# Minibinder design review: Halomonadaceae spermidine/spermine N(1)-acetyltransferase

The starting design was a 71-residue minibinder that lay against a strand and a helix of this acetyltransferase.

Target sequence: MTVVFKACGPEDASTVAQVGRETYRQTFGPMNDEQIIMQYLDRAFDLDVVTKELGHPQSRFWLLEVDGHVAGYLKMNWGDAQTESREEDGIEIERIYLLKTFQGRGLGRMLFDQVMAVARSSGSHFVWLGVWENNHQAIGFYTSMGFEIMGTHDFHMGEVVDTDYIMRLTL

Starting binder: SILYFTFTIIQSGRRFTFHANTAIPNLRQWAEDEYQQALKDNPDLSEEDKESVLAFLRSAARIVEREKAKL

Predicted structure:
């Protein structure tokens, strides 16, 4: 078995966009209208958008590969790249996803441990994330890691407005 | 069986390759030994990069433990 965990550069934009679309579709597609999902994915994972995000000095992406297959990815932000300005002293986990066939192998913990390594060495006070209020499995995972619900925010998926919990882990 | 782990860090693009097998009796110690060797071979690593390499090796050890448990 060969595991590759790669810090991304601009050359990875197409791969990040592709795995980003598929992991999001696998996670949220069954619960939502397909057209609404596809409209969001076309905006969020547009190649020019992803390329710009990969060039941001306050964002980091990783790709995870298993036996030559893309298995998932991680996006983390700090400073001005964070999606909520109230978390100025924090590290944001914006995206942490595995393709379904790669789940349940300890790979999700591998992605999370990299966030923690960066966060501990950066002097940041918090790690935080938004998680859809009905994603009970993810909420359970983050709670078991010591995250607490600190608030909510709305996010837009096309014309649909959903509520995310803001979860935070103090460092 | 032999497992290969490749890790690339952002700041230098430096690539680390590690290998382990399911016959290693103490994979926690393997991860620590590989980490100390990586520090010796790379004295210019930043504190962030040191933390990232250690976290990767500990994660690799856990993955090898899971593969060992299937035998």
């Amino acid at each position: 078995m060969t595991v590759v965990f790669k810090a991304c550069g601009p050359e990875d934009a197409s791969t990040v966009a592709q795995v980003g679309r598929e992991t999001y579709r696998q996670t949220f597609g069954p619960m939502n209208d397909e057209q609404i999902i596809m409209q969001y994915l076309d905006r969020a994972f547009d190649l020019d958008v992803v390329t710009k995000e990969l060039g941001h000095p306050q964002s980091r992406f990783w790709l995870l590969e298993v036996d030559g297959h893309v298995a998932g990815y991680l996006k983390m932000n700090w400073g001005d790249a964070q999606t909520e300005s109230r978390e100025e002293d924090g590290i944001e986990i914006e995206r942490i996803y595995l393709l379904k066939t790669f789940q349940g192998r300890g790979l999700g913990r591998m992605l999370f441990d990299q966030v923690m390594a960066v966060a501990r060495s950066s002097g940041s006070h918090f790690v935080w994330l938004g998680v859809w209020e009905n994603n009970h499995q993810a909420i359970g995972f983050y709670t078991s890691m010591g995250f607490e619900i600190m608030g909510t925010h709305d996010f837009h998926m096309g014309e649909v407005v959903d509520t995310d919990y803001i979860m935070r882990l103090t460092l | 069986s032999i497992l290969y782990f490749t890790f690339t860090i952002i700041q230098s693009g430096r690539r680390f390759t590690f290998h382990a097998n399911t016959a290693i009796p103490n994979l926690r110690q393997w991860a620590e030994d590989e980490y100390q060797q990586a520090l010796k071979d790379n004295p210019d690593l930043s504190e962030e990069d040191k933390e990232s390499v250690l976290a990767f090796l500990r994660s690799a050890a856990r993955i090898v433990e899971r593969e060992k448990a299937k035998l």

Every structure and binding outcome here was computed, not measured.

The binder's first strand paired through Y4, T6 and T8 with the backbone of target M1, V3, F5 and A7. Its second helix ran along the target's helix, with F56 and I63 against target M110. Binder E48 and R62 formed salt bridges with target R60 and D113, respectively.

A script chose the swaps, each made on the best design so far, called the reference.

## Trial 1

The binder took Y to V at position 4 and A to L at position 60. Y4 had paired with the target's strand and rested on T2, while A60 in the second helix had grazed target M110.

The pair was a large predicted loss for binding. No reliable pose emerged. Removing the ring or crowding the helix could each explain it.

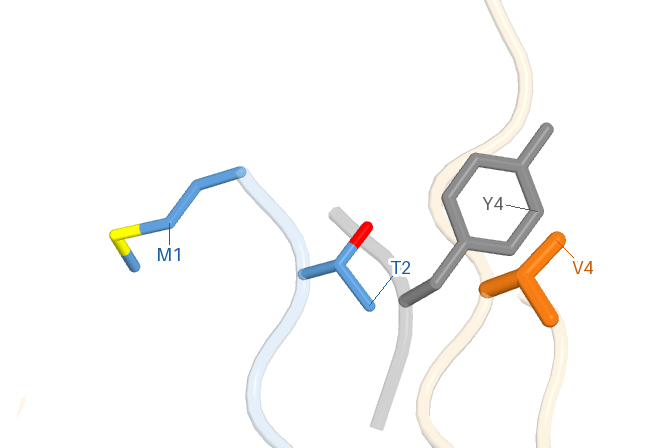
Y to V at position 4, overlaid on the earlier pose near target M1 and T2, with the old side chain gray, the new one orange and target residues blue. Only one of the repeated predictions is pictured each time, with dashes for its possible hydrogen bonds; the text goes by what most predictions agree on, which may be fewer bonds.

## Trial 2

The swap was F to E at position 56, where the binder's ring had packed against target F5 and M110.

This yielded a binder predicted to grip the target far less firmly than the reference. The model could not place it confidently, probably because a charge is costly to bury against that greasy patch.

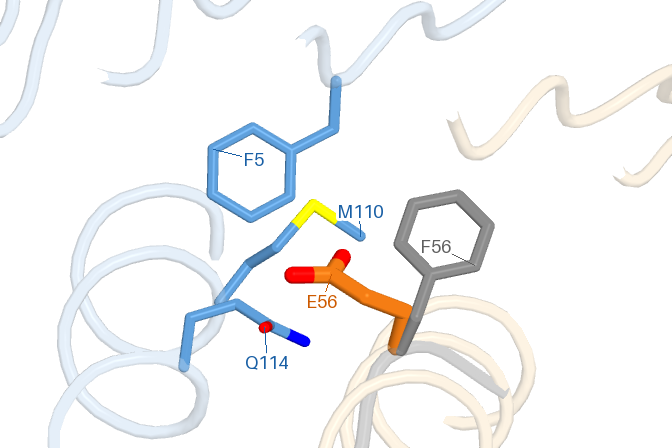
F to E at position 56, overlaid on the earlier pose near target F5, M110 and Q114.

## Trial 3

The swap was S to P at position 52 in the second helix. The serine had hydrogen-bonded to target Q114 through both backbone and side chain.

By prediction, this was likely a major setback. Only the backbone bond survived. Binder E48 lost its salt bridge to target R60, and both E48 and E51 left target S121. Proline lacks the hydroxyl and may also have distorted the helix.

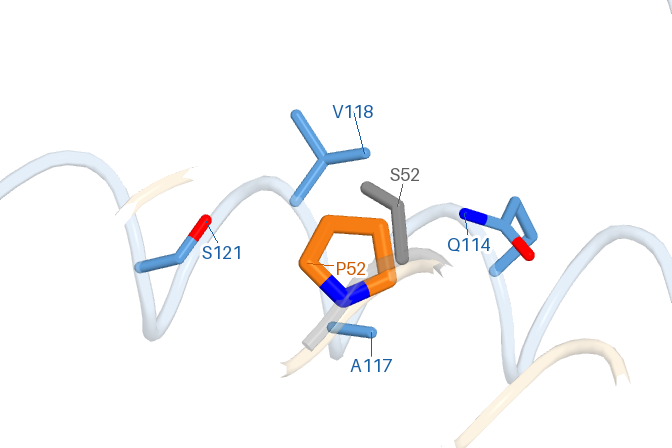
S to P at position 52, with target Q114, A117, V118 and S121.

## Trial 4

The swap was S to A at position 59. This helix serine had touched target M110 and hydrogen-bonded to D113.

For this variant, expected binding was much stronger than the reference's, and it became the new reference. A59 kept the M110 contact and gave up the hydrogen bond. The strand pairing also slid by two residues, bringing binder F5 and T6 to target M1 and binder F7 to V3. Alanine probably suited both the helix and the nonpolar methionine, though that does not obviously explain the slide.

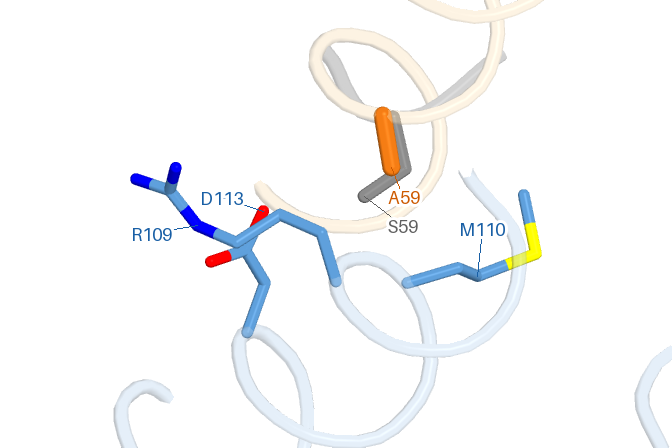
S to A at position 59, with target R109, M110 and D113.

## Trial 5

The binder took E to R at position 48 and F to R at position 56. E48 had bridged to target R60 and touched S121, and F56 had covered target F5 and M110.

Following these swaps, the binder was predicted to bind much more weakly. No dependable pose was found. One arginine would face a like charge and the other a hydrophobic patch, so either could have been responsible.

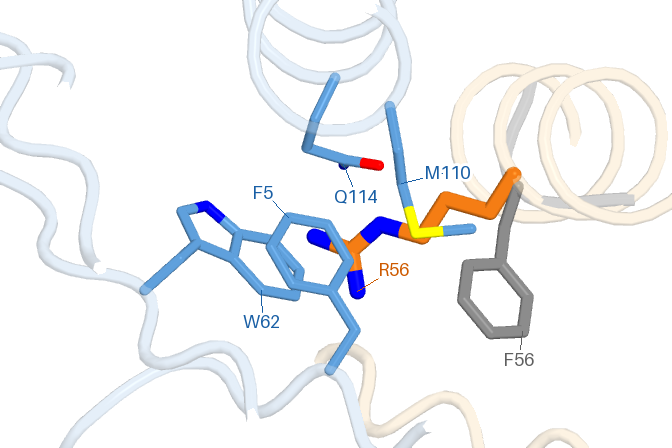
F to R at position 56, overlaid on the earlier pose near target F5, W62, M110 and Q114.

## Trial 6

The swaps were A to K at position 60 and R to K at position 66. A60 had only brushed target M110, while R66 had hydrogen-bonded to the backbone of target G104 and lain against R105.

Together they were a heavy computed loss for binding, and the pose was left uncertain. Lysine may have been too long and charged for position 60, or a poor substitute for arginine's hydrogen-bonding group at 66.

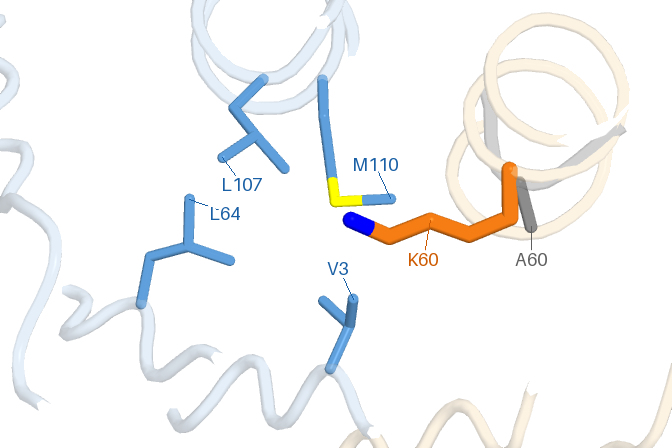
A to K at position 60, overlaid on the earlier pose near target V3, L64, L107 and M110.

## Trial 7

The swap was R to N at position 66, which had held the target loop at G104 and R105.

The resulting binder had a far weaker predicted grip than the reference. N66 merely skimmed target R105 and G106, and the strand slipped back toward its starting register. Asparagine was probably too short to anchor the helix to the loop's backbone.

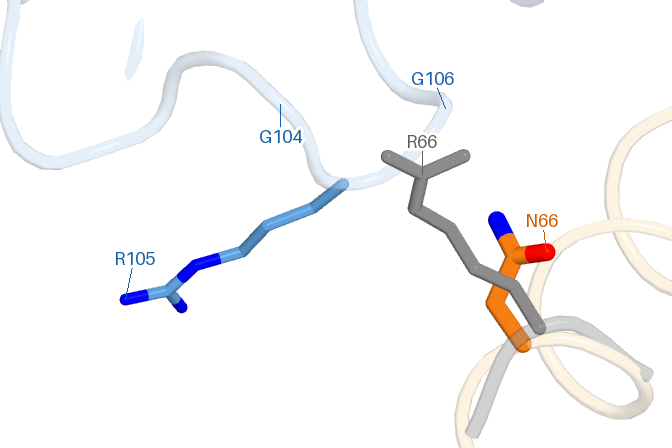
R to N at position 66, with target G104, R105 and G106.

## Trial 8

The swap was I to L at position 9, a binder strand residue that had packed against target W62.

The prediction made this a likely setback, and a large one. L9 made only glancing contact with target A7, and the strand returned toward its starting register. Leucine lacks isoleucine's branch next to the backbone, a feature that favors strands and may have steadied the pairing.

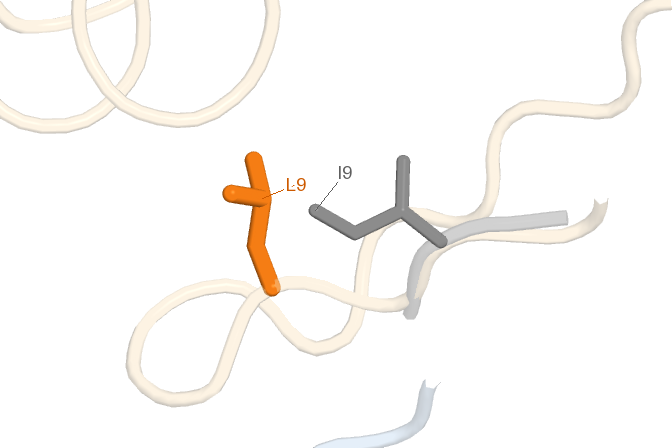
I to L at position 9, with the old binder overlaid on the new pose.

## Trial 9

The binder took S to N at position 52 and A to L at position 59. S52 had hydrogen-bonded to target Q114, and A59 had sat against M110.

For this variant, expected binding fell far below the reference's. It had no trustworthy pose. Leucine may have been too bulky between the helices, but the asparagine's part could not be separated.

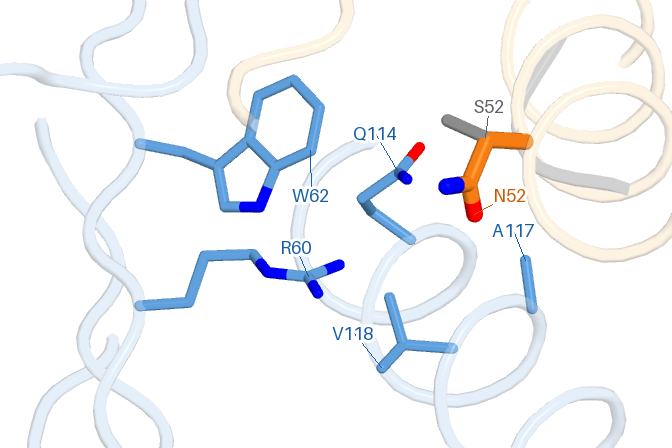
S to N at position 52, overlaid on the earlier pose near target R60, W62, Q114, A117 and V118.

## Trial 10

The swaps were E to V at position 51 and R to Q at position 62. E51 had rested on target A117, and R62 had bridged to target D113 while lying near the like-charged R109.

After these swaps, modelled binding was much weaker. V51 still touched A117, but Q62 lost the salt bridge and hardly reached R109. The pose shifted, with the strand near its starting register. The missing bridge may have outweighed any relief from repulsion, although valine also suits helices poorly.

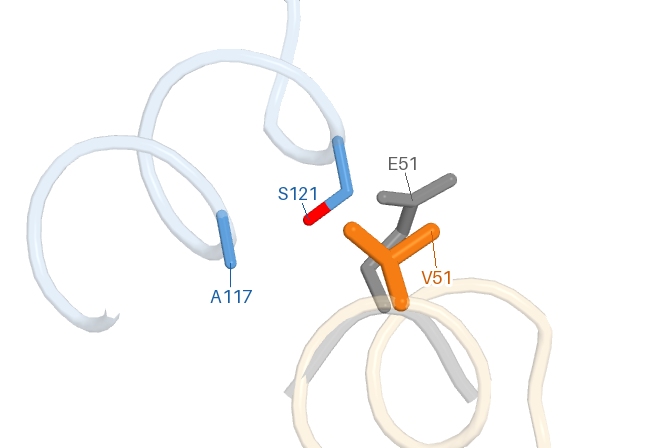
E to V at position 51, with target A117 and S121.

## Trial 11

The binder took E to D at position 48 and F to E at position 56. The old residues had met target R60 and S121, and target F5 and M110, respectively.

The combination was a steep predicted loss for binding. No convincing pose formed. Glutamate at 56 had done the same alone in trial 2, making it the likelier cause.

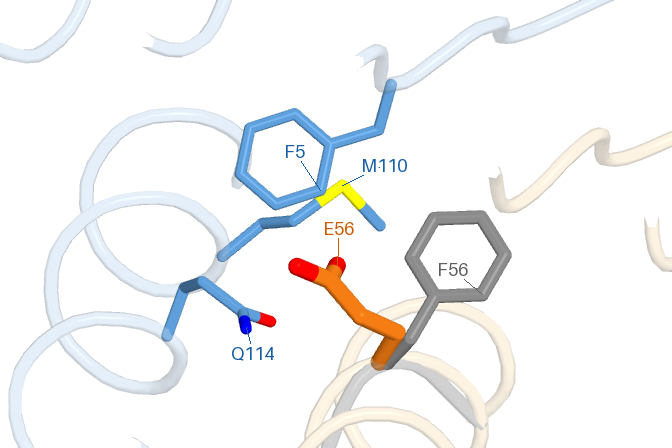
F to E at position 56, overlaid on the earlier pose near target F5, M110 and Q114.

## Trial 12

The swaps were F to Y at position 5 and E to D at position 48. Binder F5 had packed on target M1, and E48 had engaged target R60 and S121.

This yielded a binder predicted to grip about as firmly as the reference, which stayed in place. Y5 kept the M1 contact, while D48 kept the salt bridge and hydrogen-bonded to S121. Binder I9 and Q11 left target W62, and Q11 met A7. Preserving the ring and the negative charge apparently sufficed.

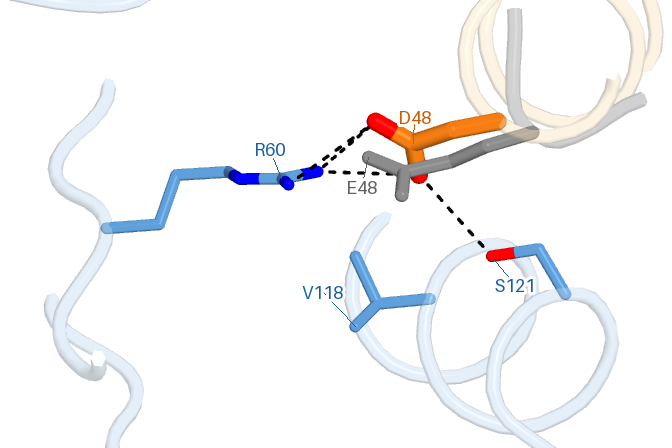
E to D at position 48, with target R60, V118 and S121.

## Trial 13

The binder took I to V at position 9 and F to L at position 56. I9 had lain against target W62, and F56 against target F5 and M110.

By prediction, this was likely a wash, and neither swap was kept. V9 lightly touched target F5, and L56 lightly touched M110 and Q114. Binder I10 and R62 gained packing on target V4 and R109, respectively, while Q11 left W62. Valine retained the strand-favoring branch and leucine stayed nonpolar, which may explain the tolerance.

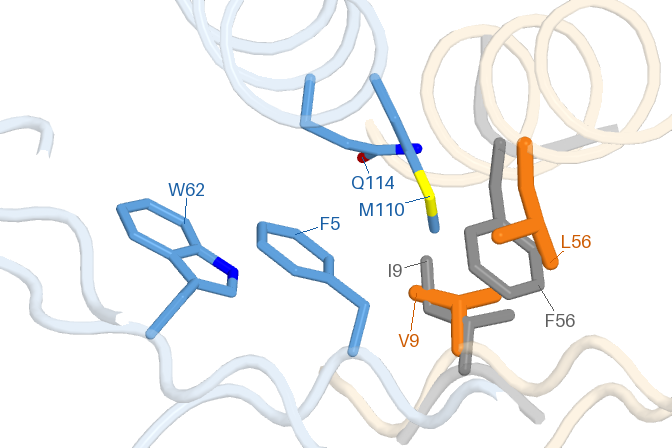
F to L at position 56 and I to V at position 9, with target F5, W62, M110 and Q114.

## Trial 14

The swaps were A to H at position 55 and A to E at position 59. These helix alanines had sat against target D113 and M110, respectively.

Expected binding for this variant was far weaker than the reference's, with no credible pose. Either larger side chain could have pushed the helices apart, and glutamate would also bring a like charge near D113.

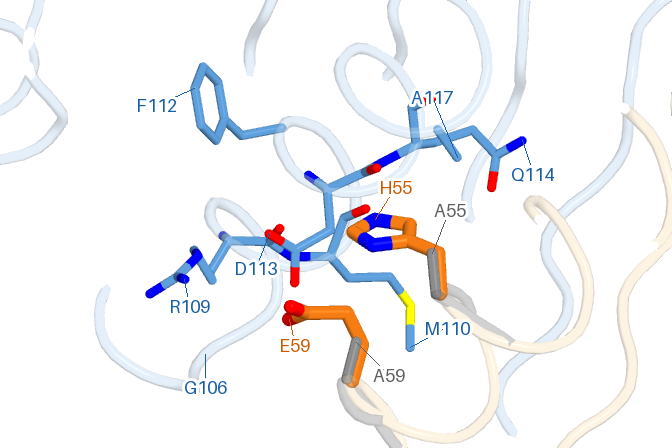
A to E at position 59 and A to H at position 55, overlaid on the earlier pose near target R109, M110, D113 and Q114.

## Trial 15

The binder took R to E at position 28 and S to Q at position 52. R28, in the first helix, had no persistent target contact, and S52 had hydrogen-bonded to target Q114.

Following these swaps, the binder was predicted to bind more strongly, and it became the reference. Q52 bonded to Q114 through side chain and backbone and also reached target V118. Binder Q11 now hydrogen-bonded to target W62, replacing the packing there by I9 and Q11. Glutamine's reach is a plausible reason, but E28, still without steady contact, may have helped indirectly.

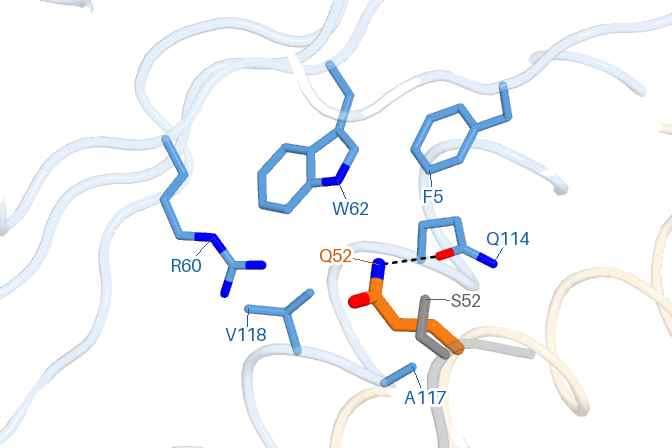
S to Q at position 52, with target F5, R60, W62, Q114, A117 and V118.

## Trial 16

The swaps were I to L at position 9 and I to V at position 10. I9 now packed on target F5, while I10 paired with the backbone of target F5 and A7 and touched K6.

The pair was a large computed loss for binding. L9 only grazed target A7, and V10 moved onto target A7, R60 and W62 as the strand slid back. This echoed trial 8, pointing toward the leucine.

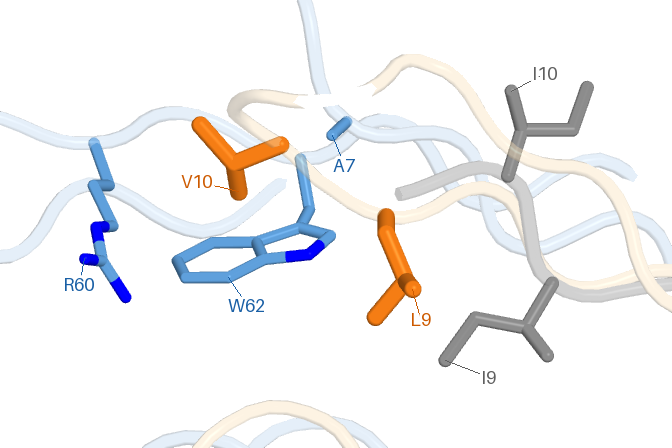
I to V at position 10 and I to L at position 9, with target A7, R60 and W62 and the old binder overlaid on the new pose.

## Trial 17

The binder took F to H at position 7 and A to V at position 59. F7 had spanned target V3 and M110, the latter shared with A59.

This gave a binder with a much looser predicted grip than the reference. H7 kept only V3, while V59 touched M110 and D113. Binder E51 moved from target A117 to S121, Q52 lost its backbone bond to Q114, and Q11 lost its bond to W62. A more polar ring, a crowded helix or both may have been the cause.

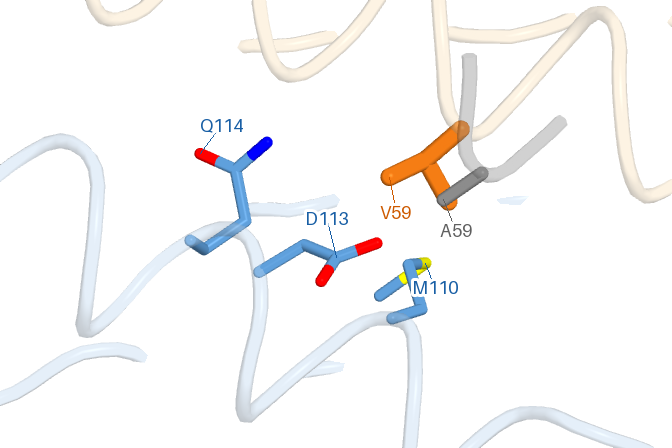
A to V at position 59, with target M110, D113 and Q114.

## Trial 18

The swap was F to D at position 7, the strand residue that had linked target V3 and M110.

According to the prediction, this was likely a severe setback. The binder could not be placed with confidence. Aspartate probably left a cavity and an unpaired charge in the hydrophobic center of the interface.

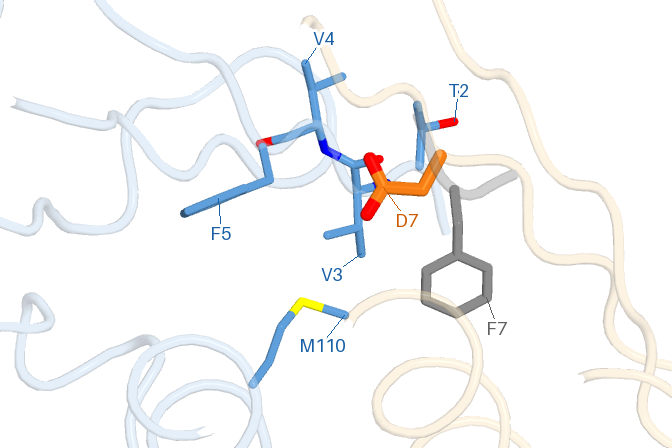
F to D at position 7, overlaid on the earlier pose near target T2, V3, V4, F5 and M110.

## What this target wants

The best design came from trial 15 and carried R to E at position 28, S to Q at position 52 and S to A at position 59. Its interface was confidently modelled, and its predicted binding was far stronger than the start's.

Final binder: SILYFTFTIIQSGRRFTFHANTAIPNLEQWAEDEYQQALKDNPDLSEEDKEQVLAFLRAAARIVEREKAKL

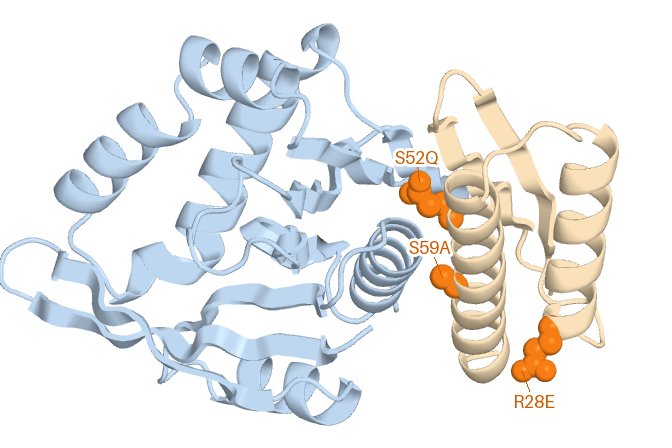
The final complex, with the target pale blue, the binder pale orange and side chains that differ from the start as orange spheres.

The predictions favored a strand pairing binder Y4, T6, T8 and I10 along target M1 to A7, with a beta-branched residue at position 9. They favored nonpolar cover over target V3, F5 and M110, supplied by binder F7, F56 and I63, with leucine tolerated at 56 in a paired swap. Alanine at 59 gave the only isolated predicted gain.

Around that center, the favored binder residues were an acid at 48 for target R60, glutamine at 52 for Q114 and V118, arginine at 62 for D113, and arginine at 66 for the G104 loop. Of these, only the preference at 66 was shown by a single swap.

The predictions argued against acids at binder positions 7 and 56, leucine at 9, proline at 52 and asparagine at 66. They also disfavored replacing the alanines at 55, 59 and 60 with bulkier residues, although that evidence came only from paired swaps.